Editing an antibody Fv against the DsbD N-terminal domain

The target is a Psychrobacter protein annotated as containing the N-terminal domain of the thiol:disulfide interchange protein DsbD. The binder is an antibody Fv, with VH and VL each numbered sequentially.

Target: MNDLFNSSSASQSKFLPVDKAFQVTSSTKATSKGTRLSITFDITPGHYVYKEQLALSFPKGINATPFTFNQAPVSIDDPTFGKVPVFTQRSVVATTMLTTNNGKGAKNAPIIIGWQGCAKAGLCYPPEKIKTKVNIAATRR

Starting Fv: VH: QVQLVQSGAEVRKPGASVKVSCKASGDSFSGHLISWVRQAPGQGLEWMGGIYPISGGANYAQAFQGRVTITANESTSTAYMELSSLRSEDTAIYYCARTHPRYGSLDYWGAGTLVTVSS VL: DIQMTQSPSTLSASIGDRVTITCRASEGILFYLAWYQQKPGKAPKLLIYKADTLQSGAPSRFSGSGSGTDFTLTISSLQPDDFATYYCQQGQDFPYTFGGGTKLEIK

In silico complex, binder last:
């Protein structure tokens, strides 16, 4: 009965909500060498994504190659960490190859994709995670 | 280097409200989240909520929703936490802390403000 | 909300011992895990952030490890100054949540 009420439903903000500042999606494609996982960032102008905050979590027995990117990062000065690499481009695709240690593949493997972005005007949004399930192709030769 | 200075101890009766302030010196709040954490006597730490002063966006733990209001004035580098409808169980030390923008860790803490609620 | 389960709740150990405190998250939090030390009458002090990174000024005998859901704080050789309560905290999702604490008592 006395559930939470929240009167702040429609606050006016000079910063976009995170889902308007960034659109982040993932896709997979089976290949003879495993499953290619692609993570696509559509980054609204005036925002950026940390390269180093992009992370995967997956079950034991699964491997992922280091991410490759279709864009080059730029360095920014982080008040706490000095220069850090970020992506400022409108569209960025990060790619990794997923395999299983035994080479037999996996169905519905739970994958967590972690990422984080900021507005250049000074707001860093909390870390985000995407929970997804992927089929990992068998690898033989 | 950053110091968070909190307002002094408060005594209140049940049903009243209390407002605690937290002022940063050194760097401003900037884009950091300012968190409020309480600790009842002999108990653990409980995150109450936080605010991004640059945007005014606030987030609250479910247990405090509807009773706590967190506000900030970016130009004075001051955050405020107001807790209403006080009960004896609200007797606690209330800390403010600056939250690291990348890791969600609370890297600088105020010394705490004791709030005592007694009839 | 992400529940943080910390163990043990109380630990007695001797100076020089290797001490291990564990923390488990109810769902994956990647590396967004912090450890705090709190002495009686004092505010908590950040020891470890990003699961394994020592905060500037913290003694090198403290280390953190883990990712995902299972995390560990280790004190390699316990010193008298280490008598305190230790908390883990996740910073992945709001609301941020703390473990229940581990009171470390020196024998």
């Amino acid at each position: 009965m006395n559930d939470l009420f929240n009167s702040s439903s429609a606050s006016q903000s000079k910063f976009l909500p995170v889902d308007k500042a960034f659109q982040v999606t993932s896709s997979t494609k089976a290949t003879s060498k495993g499953t290619r996982l692609s993570i696509t960032f559509d980054i609204t102008p005036g925002h950026y994504v940390y390269k180093e905050q992009l992370a995967l979590s997956f079950p034991k027995g699964i491997n992922a190659t280091p991410f490759t990117f279709n864009q080059a990062p730029v360095s920014i000065d982080d008040p706490t960490f000095g220069k850090v690499p970020v992506f400022t481009q409108r569209s960025v695709v990060a790619t990794t190859m997923l395999t299983t240690n035994n080479g037999k593949g996996a169905k519905n493997a739970p994958i967590i994709i972690g990422w984080q972005g900021c507005a250049k005007a000074g707001l860093c949004y909390p870390p985000e995670k995407i929970k997804t399930k992927v089929n990992i192709a068998a690898t033989r030769r | 280097q950053v110091q968070l200075v909190q307002s002094g101890a408060e005594v209140r009766k049940p049903g009243a409200s209390v407002k605690v302030s937290c002022k940063a010196s050194g760097d401003s709040f900037s884009g950091h989240l300012i968190s409020w954490v309480r600790q009842a006597p002999g108990q653990g730490l409980e995150w109450m909520g936080g605010i991004y002063p640059i945007s005014g966006g606030a987030n609250y733990a479910q247990a405090f929703q509807g009773r706590v209001t967190i506000t900030a004035n970016e130009s004075t580098s001051t955050a405020y936490m107001e807790l209403s409808s006080l009960r004896s169980e609200d007797t606690a030390i209330y800390y403010c802390a600056r939250t690291h923008p990348r890791y969600g860790s609370l890297d600088y803490w105020g010394a705490g403000t004791l709030v005592t609620v007694s009839s | 909300d992400i529940q943080m389960t910390q163990s043990p709740s109380t630990l007695s150990a001797s100076i020089g011992d290797r001490v291990t405190i564990t923390c488990r998250a109810s769902e994956g939090i990647l590396f967004y895990l912090a450890w705090y030390q709190q002495k009686p009458g004092k505010a908590p002090k950040l020891l470890i952030y990003k699961a394994d990174t020592l905060q500037s000024g913290a003694p090198s005998r403290f280390s953190g490890s883990g990712s995902g859901t299972d995390f560990t704080l280790t004190i390699s050789s316990l010193q008298p100054d280490d008598f305190a309560t230790y908390y883990c905290q996740q910073g992945q999702d709001f609301p941020y949540t703390f473990g229940g604490g581990t009171k470390l008592e020196i024998k």

The site spans the target's N-terminal loop, a short helix at Glu52 and Gln53, the strand beyond it, Thr80 and Phe81, and much of the stretch from Ile112 to Lys129. Nothing here is measured: every structure and outcome comes from a structure prediction model. Each mutant is made from, and compared with, the best design so far, called the incumbent.

1. Problem: VL Phe94, in CDR-L3, rests on target Pro126. Does F94W compromise predicted binding relative to the incumbent? Solution: Yes, it compromises it. Trp keeps Pro126 and reaches target Phe5, but the pose shifts. VH gains contacts with target Cys124 and Lys14, while VH Ile54 leaves Phe15, VL Phe31 leaves Gln53, and VL Asp93 loses its salt bridge to Lys129. The larger ring probably fits only by displacing the Fv.

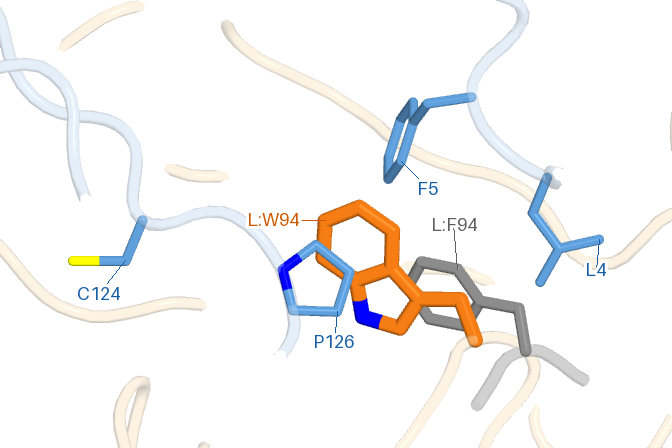
VL F94W beside target Leu4, Phe5, Cys124 and Pro126, with the old side chain gray, the new one orange and target residues blue. These views use one predicted model apiece and draw its polar contacts as dashes; some don't hold up in repeat predictions, and the text doesn't count them.

2. Problem: VL Phe31, in CDR-L1, lies against target Gln53 and Ala55. Does F31Y help, hurt or leave predicted binding unchanged? Solution: It hurts badly, and the model cannot place the Fv reliably. The added hydroxyl may lack room or a hydrogen-bond partner.

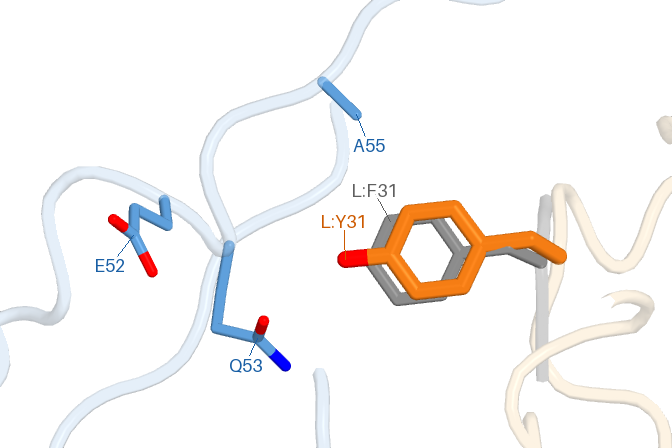
VL F31Y laid onto the incumbent's pose, near target Glu52, Gln53 and Ala55.

3. Problem: Does predicted binding survive intact when F31I replaces that same VL ring on target Gln53 and Ala55? Solution: No, it weakens sharply, with no dependable pose. Ile is hydrophobic too, so together with the Tyr result this suggests a need for a flat, nonpolar ring.

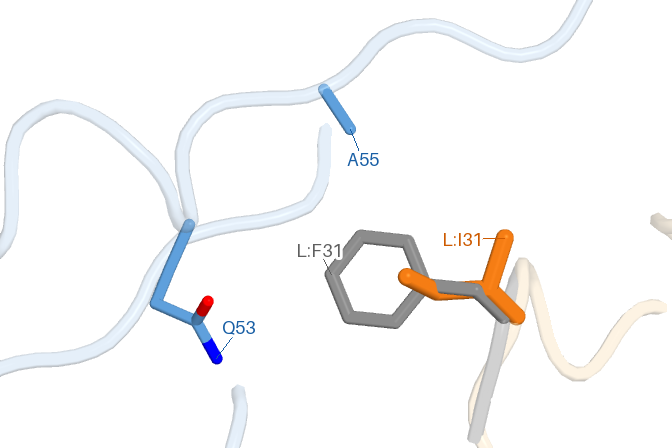
VL F31I laid onto the incumbent's pose, near target Gln53 and Ala55.

4. Problem: VH Ile54, in CDR-H2, nestles against target Phe15, Gly122 and Leu123. Where does the I54W mutant land relative to the incumbent? Solution: Far below it in the prediction, with its placement uncertain. The indole is plausibly too bulky for this hydrophobic patch.

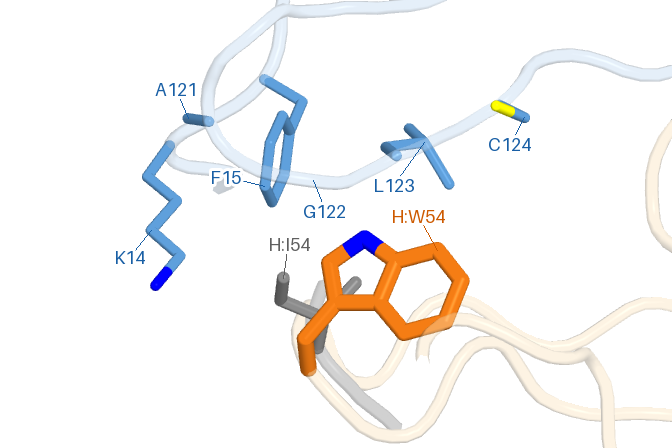
VH I54W laid onto the incumbent's pose, near target Phe15, Gly122 and Leu123.

5. Problem: I54R puts a charge where VH Ile54 meets target Phe15, Gly122 and Leu123. Would you expect a better binder? Solution: No, the model predicts a worse one. Arg only grazes target Ala121 and Gly122, although VH Tyr52 gains a hydrogen bond to the target's Cys124 backbone. Losing the nonpolar packing is the likely cost.

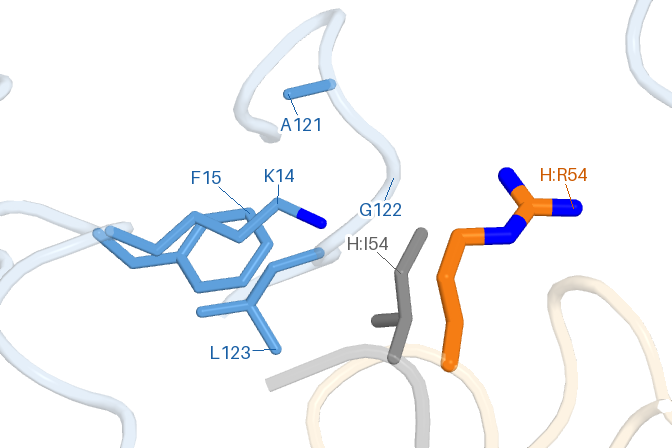
VH I54R beside target Phe15, Ala121, Gly122 and Leu123.

6. Problem: VH Gly31, in CDR-H1, just brushes target Gly122. Does G31N compromise predicted binding? Solution: No, it is an improvement, and becomes the incumbent. Asn only skims target Thr80 and Gly122. Elsewhere, VH Tyr52 gains packing on Phe5 and the Cys124 backbone hydrogen bond, and VH Asn59 meets Leu4. Asn's own contacts explain little; replacing flexible Gly may steady the loop.

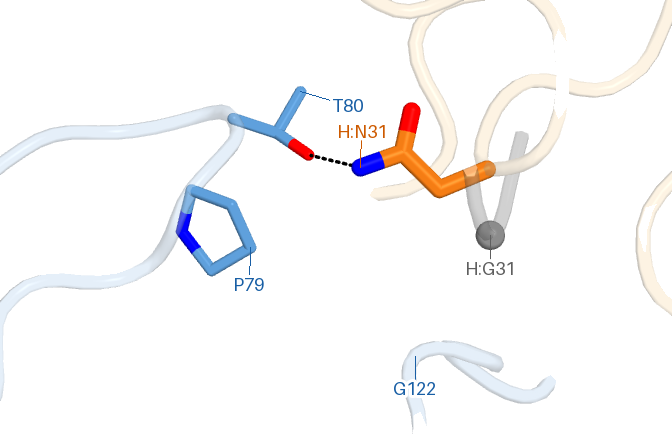
VH G31N beside target Pro79, Thr80 and Gly122.

7. Problem: VH Gly57, in CDR-H2, makes faint contact with target Leu4. Is G57T predicted to help, hurt or be neutral? Solution: Neutral, so the incumbent stays. Thr finds no lasting partner, and the VH Tyr52 and Asn59 contacts gained with G31N disappear. Those contacts therefore seem unlikely to account for the earlier improvement.

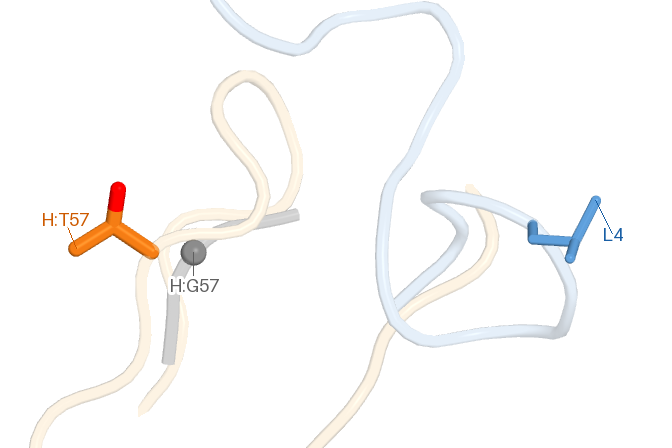
VH G57T beside target Leu4.

8. Problem: VH Ile54 still sits on target Phe15, Gly122 and Leu123. Does predicted binding survive I54Y intact? Solution: No, it falls steeply, and no trustworthy pose emerges. Given the Trp and Arg results, the patch appears to prefer a compact aliphatic side chain.

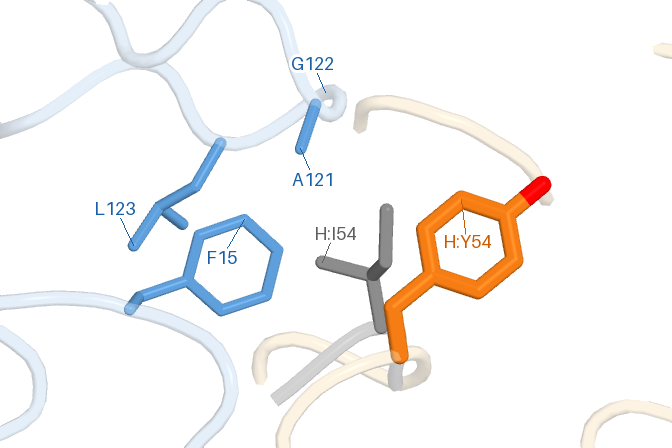
VH I54Y laid onto the incumbent's pose, near target Phe15, Gly122 and Leu123.

9. Problem: VL Gln92, in CDR-L3, leans on target Lys129. Where does the Q92M mutant land in the prediction? Solution: Above the incumbent, which it replaces, giving VH G31N/VL Q92M. Met keeps Lys129 and extends to Pro127 and Glu128. Its flexible, nonpolar chain probably suits the proline ring and the hydrocarbon stems of the charged residues better than an amide does.

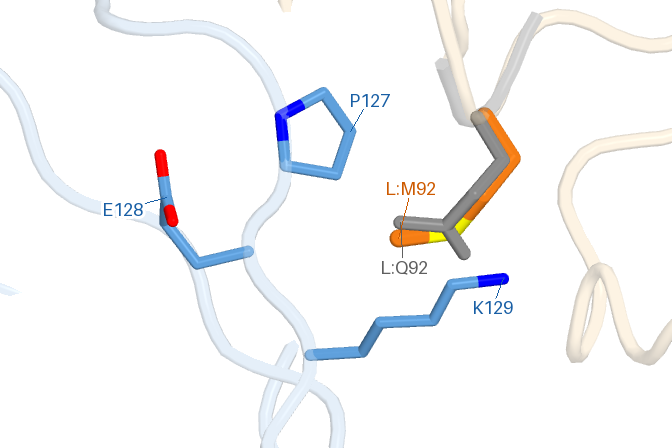
VL Q92M beside target Pro127, Glu128 and Lys129.

10. Problem: VL Phe94 rests on target Pro126 in this incumbent too. Would you expect F94W to give a better binder in this background? Solution: No, the predicted binder is far worse. Trp gives up Pro126 and lies against target Leu4. Both backgrounds suggest that the larger ring cannot simply take over Phe's seat on the proline.

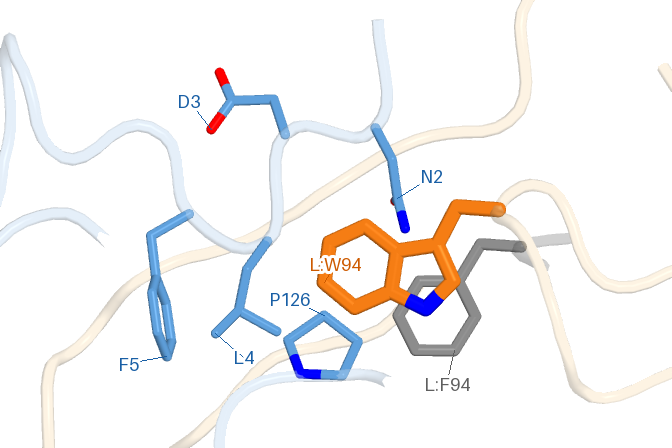
VL F94W beside target Leu4, Phe5 and Pro126.

11. Problem: VH Arg102, in CDR-H3, contacts target Tyr50, Gln53 and Val84, forms a salt bridge with Glu52, and makes a backbone hydrogen bond with Gln53. Does R102Y compromise predicted binding? Solution: Yes, severely, leaving no credible pose. Tyr cannot supply the charge that pairs with Glu52, and its rigid ring may also fit poorly.

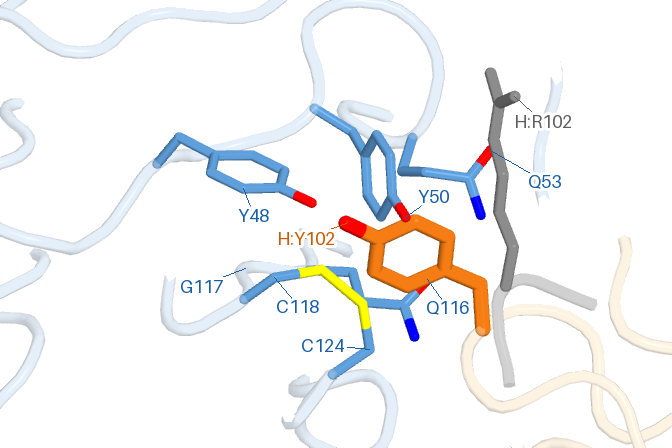
VH R102Y laid onto the incumbent's pose, near target Tyr50, Gln53 and Gln116.

12. Problem: VL Leu30, in CDR-L1, now lies against target Ser57. How does the model rate L30V: helpful, harmful or neutral? Solution: Very harmful. Val contacts target Phe58, Pro110 and Ile112 instead, and VH Ile54 loses Leu123. The shorter side chain may reach the target only by reseating the Fv.

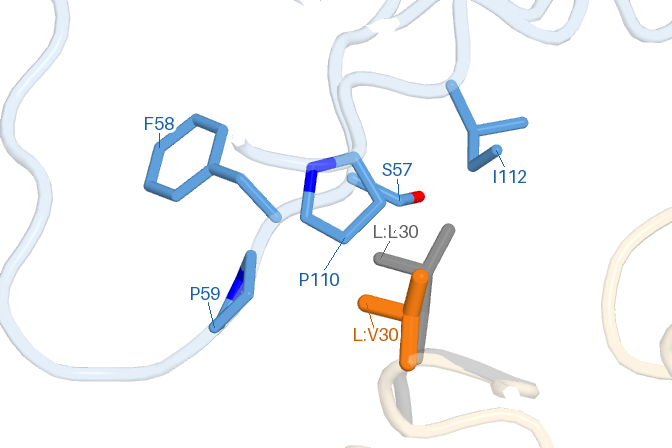
VL L30V, with the old binder laid onto the new pose, near target Ser57, Phe58, Pro110 and Ile112.

13. Problem: VL Gly28, in CDR-L1, hydrogen-bonds through its backbone to target Lys129. Does predicted binding survive G28R intact? Solution: No, it weakens greatly, and the pose is unresolved. The loop may need Gly's backbone freedom, or Arg may be unwelcome near a lysine.

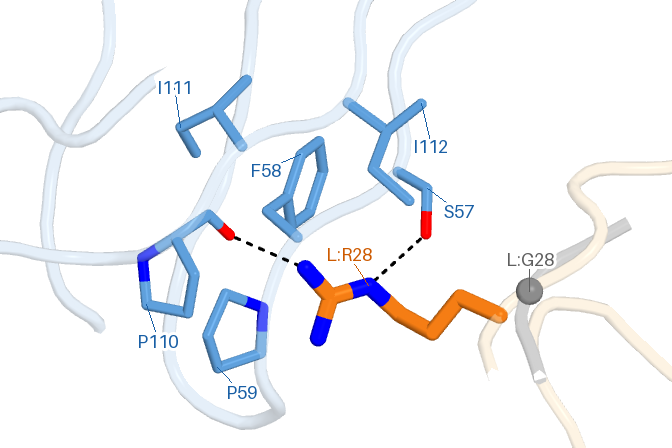
VL G28R near target Ser57, Phe58, Pro110 and Ile112.

14. Problem: L30F puts a ring where VL Leu30 meets target Ser57. Where does this mutant land in the prediction? Solution: Above the incumbent, and it is carried forward. Phe spreads over target Ala55, Leu56, Ser57, Ile112, Gly114 and Lys129, and VH Asn31 settles onto Gly122. VH Arg102 loses its packing on Gln53, and VL Asp93 its Lys129 salt bridge. The target's small side chains here probably leave room for a broad ring, whose packing outweighs those losses.

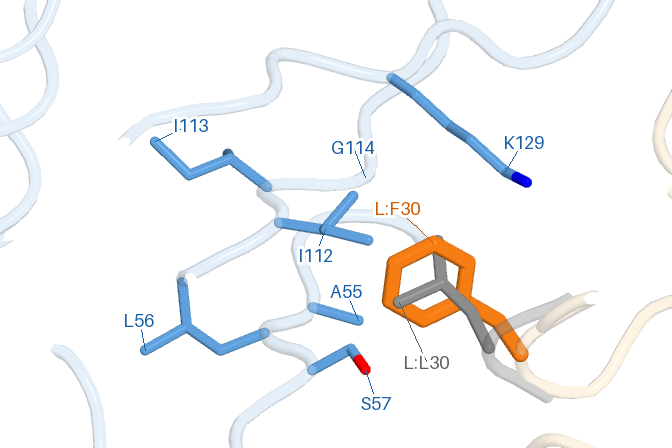
VL L30F beside target Ala55, Leu56, Ser57, Ile112, Gly114 and Lys129.

15. Problem: VL Phe30 now covers target Ala55 to Ser57, Ile112, Gly114 and Lys129. Would you expect F30S to give a better binder? Solution: No, the model predicts a far worse one and settles on no reliable pose. Small, polar Ser presumably leaves that surface uncovered, consistent with the order Phe, then Leu, then Val.

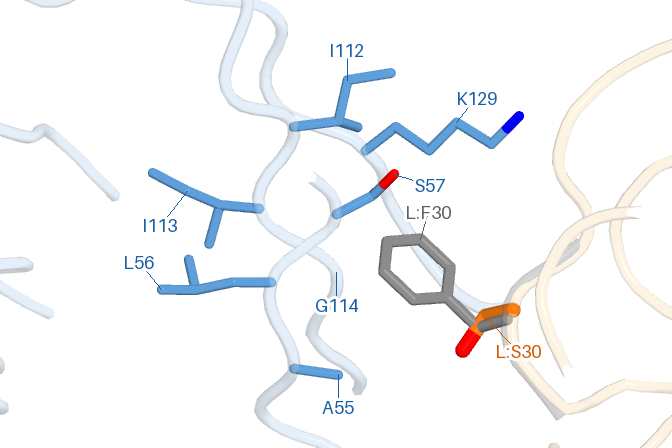
VL F30S laid onto the incumbent's pose, near target Ala55, Ser57, Ile112 and Gly114.

The best design overall is VH G31N/VL L30F/VL Q92M. It is predicted to bind far better than the starting Fv, with a confidently modelled interface.

Final Fv: VH: QVQLVQSGAEVRKPGASVKVSCKASGDSFSNHLISWVRQAPGQGLEWMGGIYPISGGANYAQAFQGRVTITANESTSTAYMELSSLRSEDTAIYYCARTHPRYGSLDYWGAGTLVTVSS VL: DIQMTQSPSTLSASIGDRVTITCRASEGIFFYLAWYQQKPGKAPKLLIYKADTLQSGAPSRFSGSGSGTDFTLTISSLQPDDFATYYCQQGMDFPYTFGGGTKLEIK

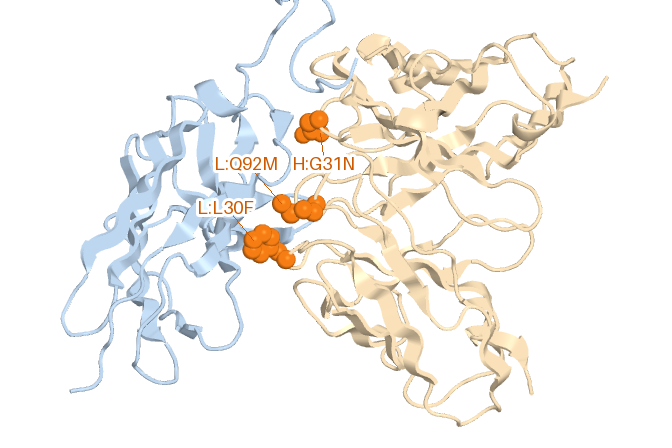
The final complex, with the target pale blue, the binder pale orange and the side chains that differ from the start as orange spheres.

For this target, the predictions favor nonpolar side chains matched closely to each patch. In VL, that means Phe30 across the strands bearing target Ala55 and Ile112, Phe31 against Gln53, Met92 along Pro127 and Lys129, and Phe94 on Pro126. In VH, it means compact Ile54 against target Phe15, Gly122 and Leu123.

They also favor keeping VH Arg102 paired with target Glu52, keeping VL Gly28 beside Lys129, and choosing Asn over Gly at VH 31. VH 57 tolerates Gly or Thr. VH His100, VH Tyr103 and VL Tyr49 surround target Phe81, but their importance is untested.

The edits to avoid, by these predictions, are large rings or Arg at VH 54, Tyr at VH 102, Arg at VL 28, small residues at VL 30, Tyr or Ile at VL 31, and Trp at VL 94. Extra bulk appears to pay where there is open surface to cover, as at VL 30, and to cost where the fit is already close.